# Designing a minibinder against antitoxin HicB

This site on antitoxin HicB, from Alcaligenaceae, mixes exposed aromatic and aliphatic side chains with many carboxylates and a few arginines. A binder had to cover the nonpolar surface without stripping water from charged groups and leaving them unpaired.

Target sequence: MKYPFVLTPDAPGFTVTFPDLPEAITYGETKEEAIDLAYDCLVTALDFYFDDMRAVPEPSKVKDEQYAVTLPASVTVKVKLLNEMTKQRIKQADLARLMNLSPTQVNRMVNLHRATKVDTLDRAFKALGKTLEFEVI

Starting minibinder, 88 residues: MIEELERLIKKFGPPGEPVFAFIFEFYKRILKKASPELRKELAEEFREALEEIVERVEKGEITFGEASKLLYELLREFREEVEEEEEN

Predicted structure:
Amino acid sequence: MKYPFVLTPDAPGFTVTFPDLPEAITYGETKEEAIDLAYDCLVTALDFYFDDMRAVPEPSKVKDEQYAVTLPASVTVKVKLLNEMTKQRIKQADLARLMNLSPTQVNRMVNLHRATKVDTLDRAFKALGKTLEFEVI
Amino acid sequence: MIEELERLIKKFGPPGEPVFAFIFEFYKRILKKASPELRKELAEEFREALEEIVERVEKGEITFGEASKLLYELLREFREEVEEEEEN
């Protein structure tokens, strides 16, 4: 998943905003610093969606001249899991029962700052009636 | 909202408000995840940092950008502490 962001000159530095995530705003004193902060700013805003169990907005199409943050595969899969659970109105307790996992194990799965085995994520999607597919380009 | 954060918002006006609103939301969510003991420690540390940063901004020692960066970096450290606590 790739989210575009905008650098707006705000002397002496630059404000970072994400068109798809209006709450994700940070500032850097140089262009390079602002670009470096964009990833962590995005992930921090995504945590709010996970905290609230709300669907993360789909990214806008990135144009050739735009800056963007590419989410790591581990983060991308968890965002997709959150969005599928929200779409189906499946709560963490429901998923725990479907997978025969503890509430703690499911809570870790929907936490961006915890590692989850890919096989466990695959089981989660299967429990939701979905298939997880990967592509190396 | 913390009184010190409100003073920063007032000093810098509308361009500063969204950045500090994001910082405050991040702060609140970190504290909510921490154990009661860690929460008390982090809240005190953040308050002390915020008081110092506000004073330095008012004295013209640091800019709005520097203030927001310092607070954000502190909260990233808090997030690591909270995540480490949950690992146990």

All structures and outcomes here were predicted by a model, and none was checked by experiment. Each variant was built on, and compared with, the best design up to that point, called the working design. Mutations were always in the binder.

## 1. Positions 25 and 86

The first variant had arginine in place of Glu25, which lay against target Phe48, and leucine in place of Glu86, which paired with target Arg114. It was a much poorer predicted binder. Arg25 reached target Asp52 but sat near target Arg54, Leu86 found no steady partner, and the binder shifted. Charge repulsion and the lost salt bridge may both have contributed.

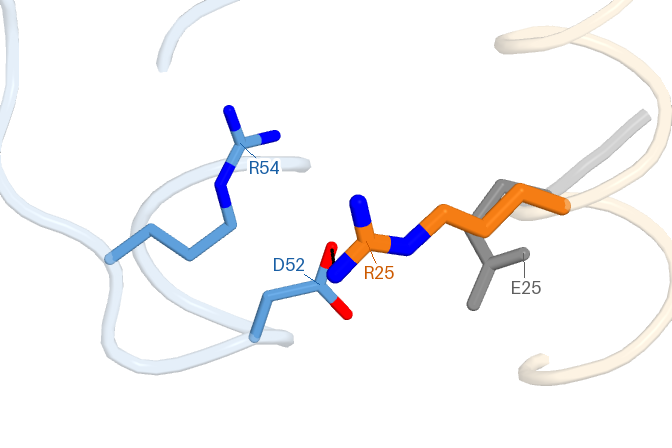
Arginine (orange) in place of Glu25 (gray), with target Asp52 and Arg54 (blue) and the old binder overlaid on the new pose. Each close-up shows one of several predicted models, with close polar atoms joined by dashes; a bond that most other predictions lack is treated as absent in the text.

## 2. Positions 26 and 66

Glycine went in place of Phe26, which touched target Thr44, and histidine in place of Glu66, which sat against target Glu29. The pair was predicted to be very harmful. His66 met target Tyr27, but Gly26 only grazed target Phe48 and the pose moved. Glycine probably left a gap and loosened helix 2.

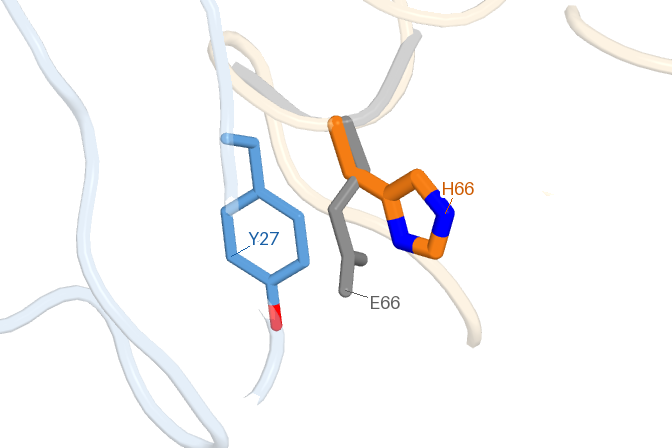
Histidine in place of Glu66 beside target Tyr27, with the old binder overlaid on the new pose.

## 3. Positions 22 and 63

Binder Phe22 nestled among target Glu23, Ala24, Cys41, Thr44, Ala45 and Phe48. Valine in place of Phe22 came with lysine in place of Thr63, which had no steady contact. By the model, binding became far less likely. Lys63 touched target Glu29, while Val22 merely brushed target Glu23 and Ile25 in a shifted pose. Valine seemed too small for the pocket.

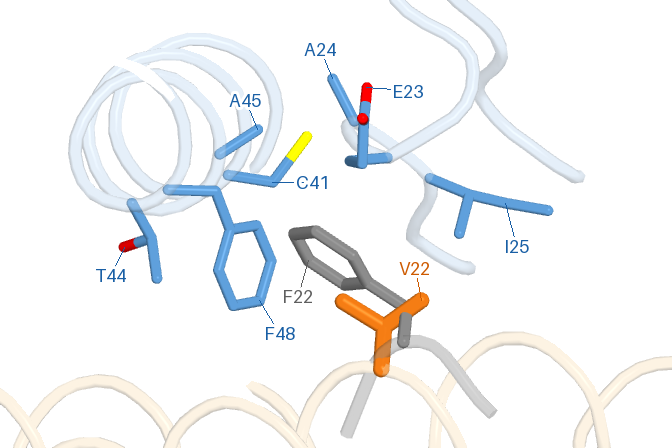
Valine in place of Phe22, with target Glu23, Cys41, Thr44 and Phe48.

## 4. Positions 19 and 68

Next came isoleucine in place of Val19, which rested on target Ile25, and leucine in place of Ser68, which scarcely reached target Tyr27. This was a better predicted binder and became the working design. Ile19 covered target Ile25 and Thr26, while Leu68 and binder Phe12 met target Tyr27. Fuller nonpolar coverage of the strand probably helped, though neither mutation was tried alone.

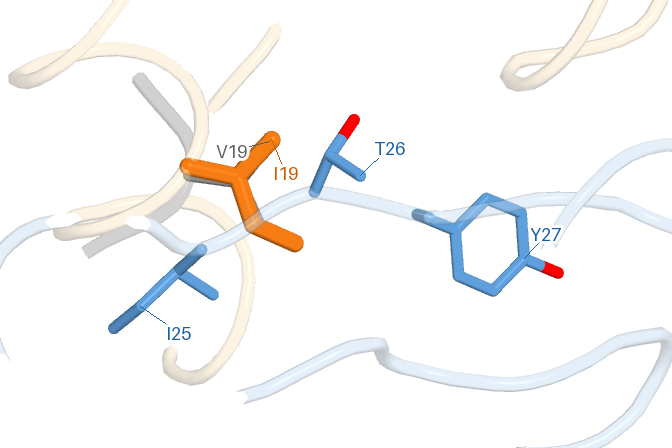
Isoleucine in place of Val19, with target Ile25, Thr26 and Tyr27.

## 5. Positions 29 and 72

Tyrosine went in place of Arg29, which lay on target Phe48 and paired with target Asp51 and Asp52. Phenylalanine went in place of Tyr72, which contacted target Leu37, Asp40 and Cys41. The model rated this variant much less likely to bind. Tyr29 touched target Asp47, Phe48 and Asp51 but could form no salt bridges, and Phe72 only skimmed target Thr26. Both the charge and the hydroxyl may have mattered.

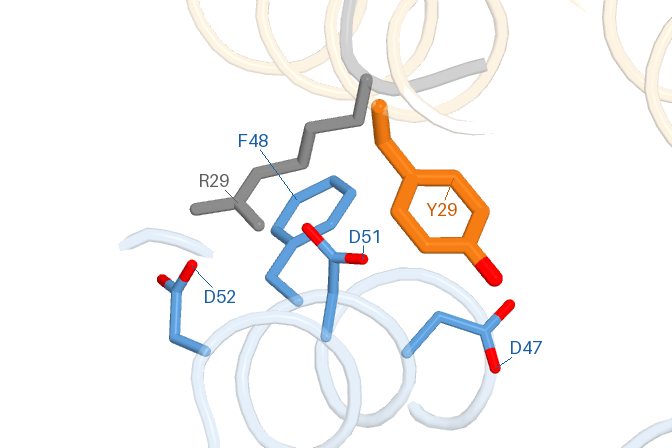
Tyrosine in place of Arg29, with target Asp47, Phe48, Asp51 and Asp52.

## 6. Positions 22 and 66

Asparagine in place of the pocket-filling Phe22 was combined with histidine in place of Glu66, by then only faintly touching target Glu33. The predicted harm was large. The model could not place the binder reliably, so there were no contacts to interpret. A small polar amide was plausibly a poor substitute for a buried ring.

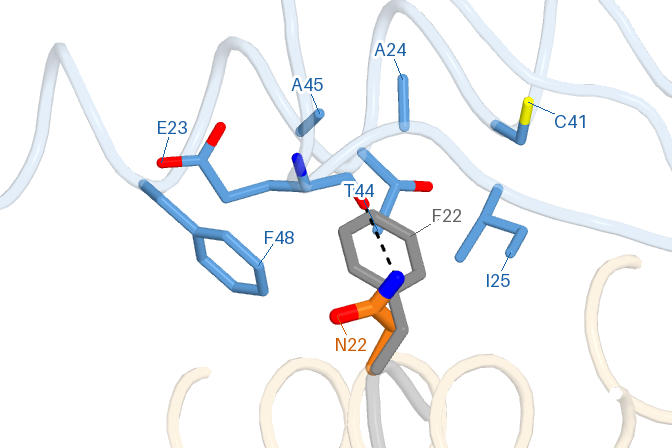
Asparagine in place of Phe22, with target Ala24, Cys41, Ala45 and Phe48.

## 7. Positions 12 and 29

This variant carried alanine in place of Phe12, a neighbor of target Tyr27, and methionine in place of Arg29, the partner of target Asp51 and Asp52. It came out a far poorer predicted binder. Ala12 lost contact, and Met29 lay along target Asp47, Phe48 and Asp51. As with tyrosine, neutral packing apparently did not replace charge pairing, though the missing ring confounded this reading.

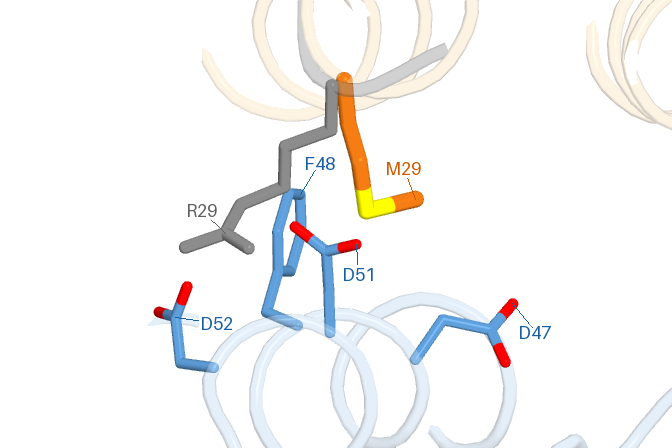
Methionine in place of Arg29, with target Asp47, Phe48, Asp51 and Asp52.

## 8. Positions 83 and 87

Aspartate went in place of Glu83, which bonded to target Asn111 and Arg114, and alanine in place of Glu87, which bridged target Arg108 and Arg114. The change was predicted to be harmful. Both new residues made only glancing contacts, probably because Asp83 lacked the reach and Ala87 the charge to hold the arginines.

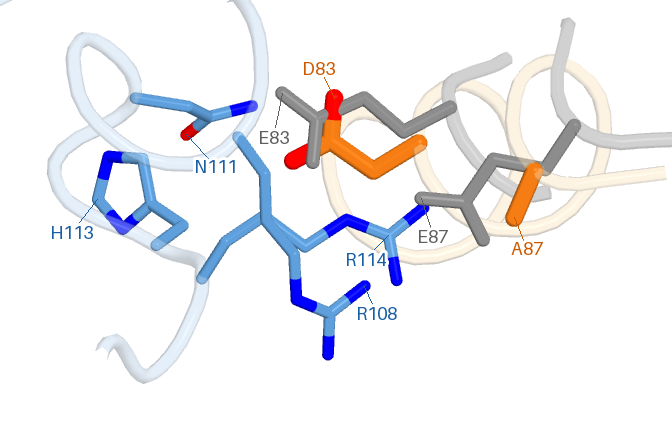
Aspartate in place of Glu83 and alanine in place of Glu87, with target Arg108, Asn111, His113 and Arg114.

## 9. Positions 12 and 76

Leucine was put in place of both Phe12, which leaned on target Tyr27, and Arg76, which paired with target Asp40. Binding was much less likely, by the model. Leu12 had no lasting contact, and Leu76 hardly reached target Asp40 and Thr44. The cost presumably lay in the lost aromatic contact, the lost salt bridge, or both.

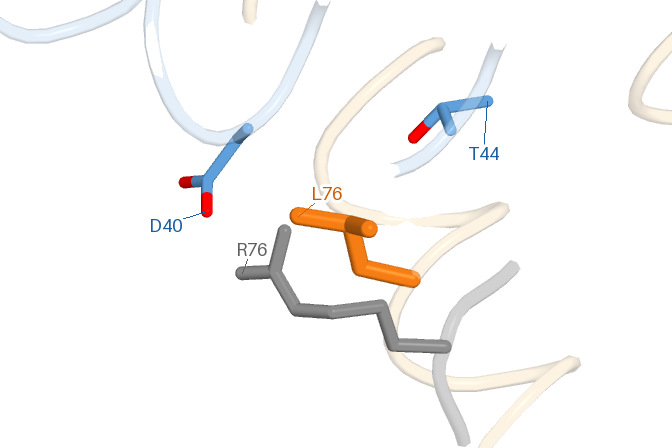
Leucine in place of Arg76, with target Asp40 and Thr44.

## 10. Positions 19 and 87

Threonine went in place of Ile19, which covered target Ile25 and Thr26, and serine in place of Glu87, the partner of target Arg108 and Arg114. The result was a much poorer predicted binder. In an altered pose, Thr19 kept only target Ile25, and Ser87 hydrogen-bonded to target Arg114. Thinner strand coverage and two missing salt bridges were likely causes.

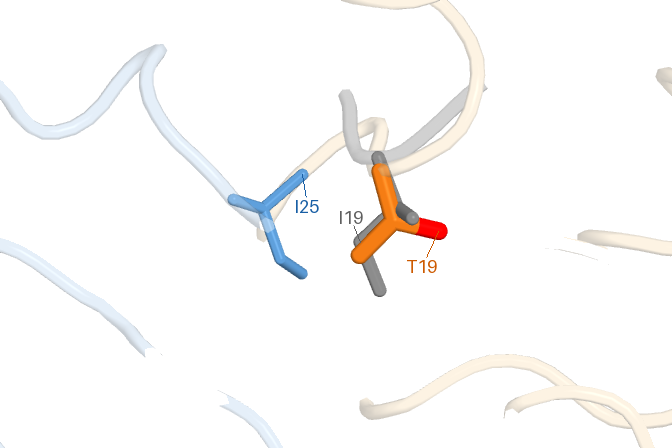
Threonine in place of Ile19 beside target Ile25, with the old binder overlaid on the new pose.

## 11. Positions 25 and 83

Isoleucine in place of Glu25, which touched target Phe48, accompanied histidine in place of Glu83, which engaged target Asn111 and Arg114. Together they were predicted to be strongly harmful. Ile25 made no steady contact, and His83 hydrogen-bonded to target Asp51, which lost its salt bridge to binder Arg29. Binder Phe22 also left target Phe48, suggesting that the disturbance had spread.

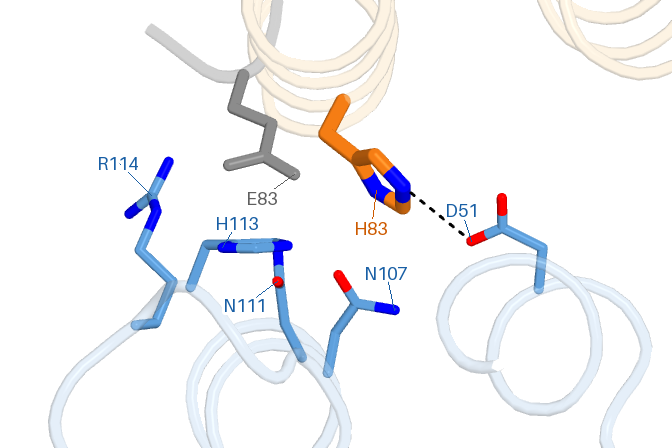
Histidine in place of Glu83, with target Asp51, Asn111, His113 and Arg114.

## 12. Positions 22 and 29

Methionine went in place of Phe22 in the pocket, and lysine in place of Arg29 beside target Phe48, Asp51 and Asp52. By the model, this variant was far less likely to bind. Met22 retained only target Glu23, and Lys29 only target Phe48. Preserving hydrophobicity and charge was apparently not enough without the flat ring and forked guanidinium group.

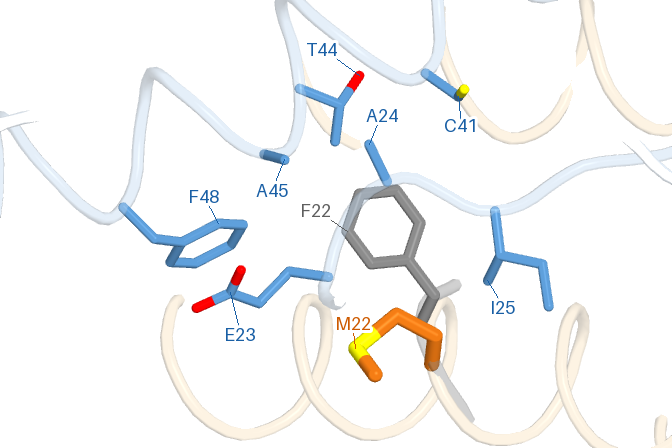
Methionine in place of Phe22, with target Glu23, Cys41, Thr44 and Phe48.

## 13. Positions 83 and 87

Here methionine stood in place of Glu83, which bonded to target Asn111 and Arg114, and aspartate in place of Glu87, which paired with target Arg108 and Arg114. The mutations were predicted to be helpful, and both entered the working design. Met83 lay against target His113 and Arg114, with a backbone hydrogen bond to the latter, while Asp87 kept both salt bridges. The pair seemingly added packing while still satisfying the arginines.

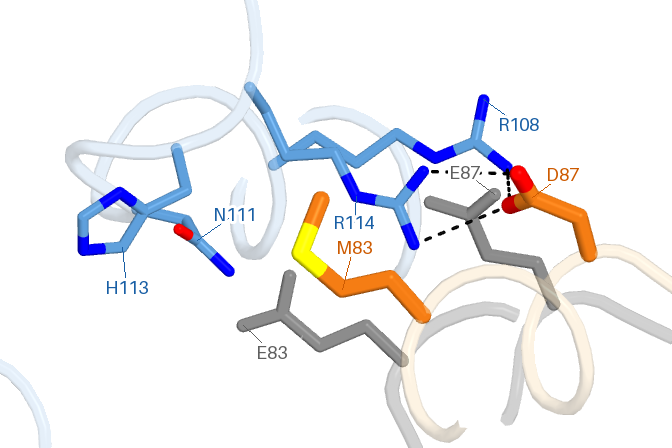
Methionine in place of Glu83 and aspartate in place of Glu87, with target Arg108, Asn111, His113 and Arg114.

## 14. Positions 26 and 87

Methionine went in place of Phe26, which contacted target Thr44 and Phe48, and glutamate in place of Asp87, which held target Arg108 and Arg114. This gave a far poorer predicted binder. Met26 kept the same neighbors, but Glu87 only brushed target Thr104 and Arg108. Glutamate had formed both bridges earlier, so its length alone did not explain the result.

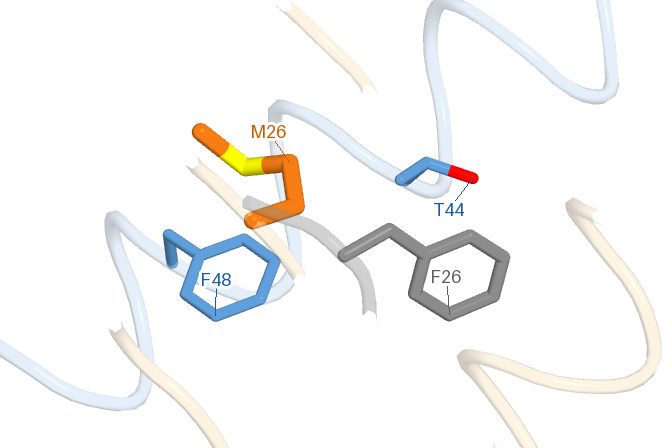
Methionine in place of Phe26, with target Thr44 and Phe48.

## 15. Positions 33 and 72

Tyrosine in place of Lys33, which paired with target Asp51, came with asparagine in place of Tyr72, which sat on target Leu37, Asp40 and Cys41. The model found binding much less likely. Tyr33 rested on target Asp51, Asn72 hydrogen-bonded to the backbone of target Ile25, and the binder moved. Losing a charge pair and a bulky support may have unseated it.

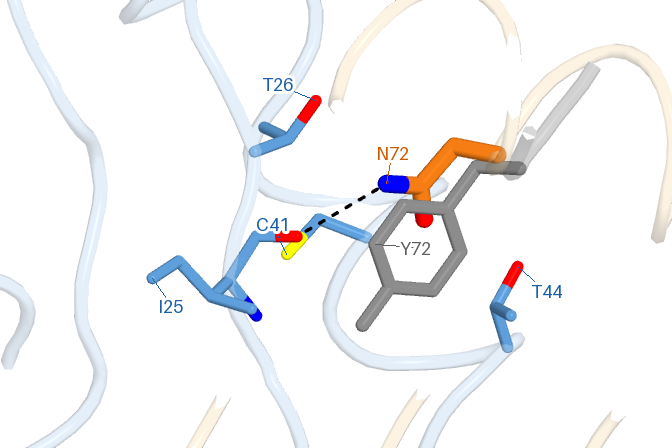
Asparagine in place of Tyr72 near target Ile25, Thr26, Cys41 and Thr44, with the old binder overlaid on the new pose.

## 16. Positions 63 and 83

Valine went in place of Thr63, which touched target Glu29, and glutamate in place of Met83, which lay on target His113 and Arg114. The combination was predicted to be very harmful. Val63 kept its contact, but Glu83 retained only the backbone hydrogen bond, and binder Glu86 lost its bridge to target Arg114. This was consistent with a useful role for methionine's packing, without isolating it.

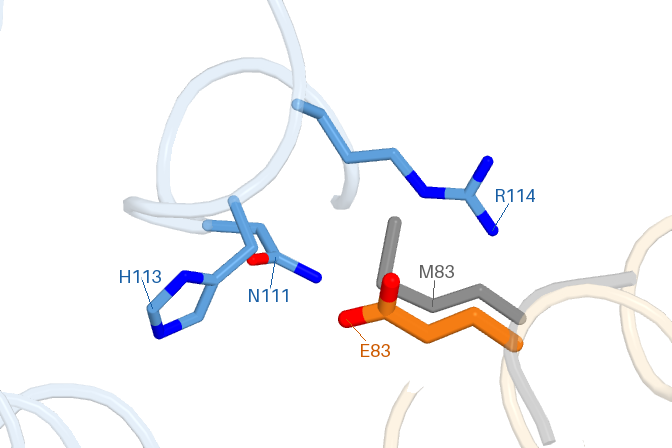
Glutamate in place of Met83, with target Asn111, His113 and Arg114.

## 17. Positions 64 and 79

Histidine went in place of Phe64, which touched target Tyr27 and made a backbone hydrogen bond to target Glu29. Asparagine went in place of Arg79, which engaged target Asp47 and His113. The variant was a much poorer predicted binder. His64 just grazed target Glu29, as Asn79 did target His113, suggesting that two separate patches had weakened.

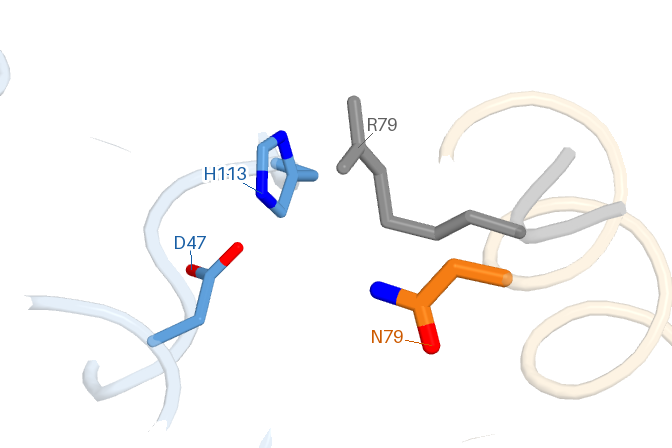
Asparagine in place of Arg79, with target Asp47 and His113.

## What the predictions favored

The best design was variant 13, a far better predicted binder than the start, with a confidently modelled interface. It carried isoleucine in place of Val19, leucine in place of Ser68, methionine in place of Glu83 and aspartate in place of Glu87.

Final sequence: MIEELERLIKKFGPPGEPIFAFIFEFYKRILKKASPELRKELAEEFREALEEIVERVEKGEITFGEALKLLYELLREFREEVMEEEDN

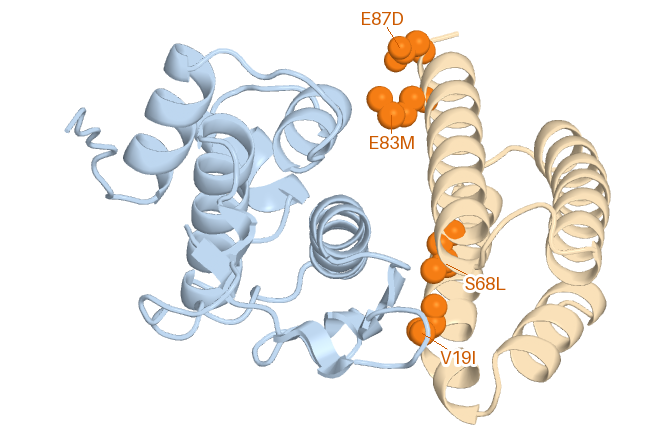
The final complex, with the target pale blue, the binder pale orange and side chains that differ from the start as orange spheres.

Because mutations came in pairs, each position's role remained an inference. The predictions favored an aromatic center on the binder: Phe22 in the pocket, Phe26 over target Thr44 and Phe48, and Tyr72 against target Leu37, Asp40 and Cys41. Beside it, the target strand from Ile25 to Tyr27 suited large nonpolar side chains, supplied by binder Phe12, Ile19, Phe64 and Leu68.

Around this core, the model preferred complementary charges, with binder Arg29, Lys33, Arg76 and Arg79 facing the target's aspartates. At target Arg108, His113 and Arg114, it favored packing from binder Met83 together with acids at positions 86 and 87. It disfavored variants that shrank or removed the aromatic rings, traded salt bridges for neutral contacts, or added positive charge near target Arg54.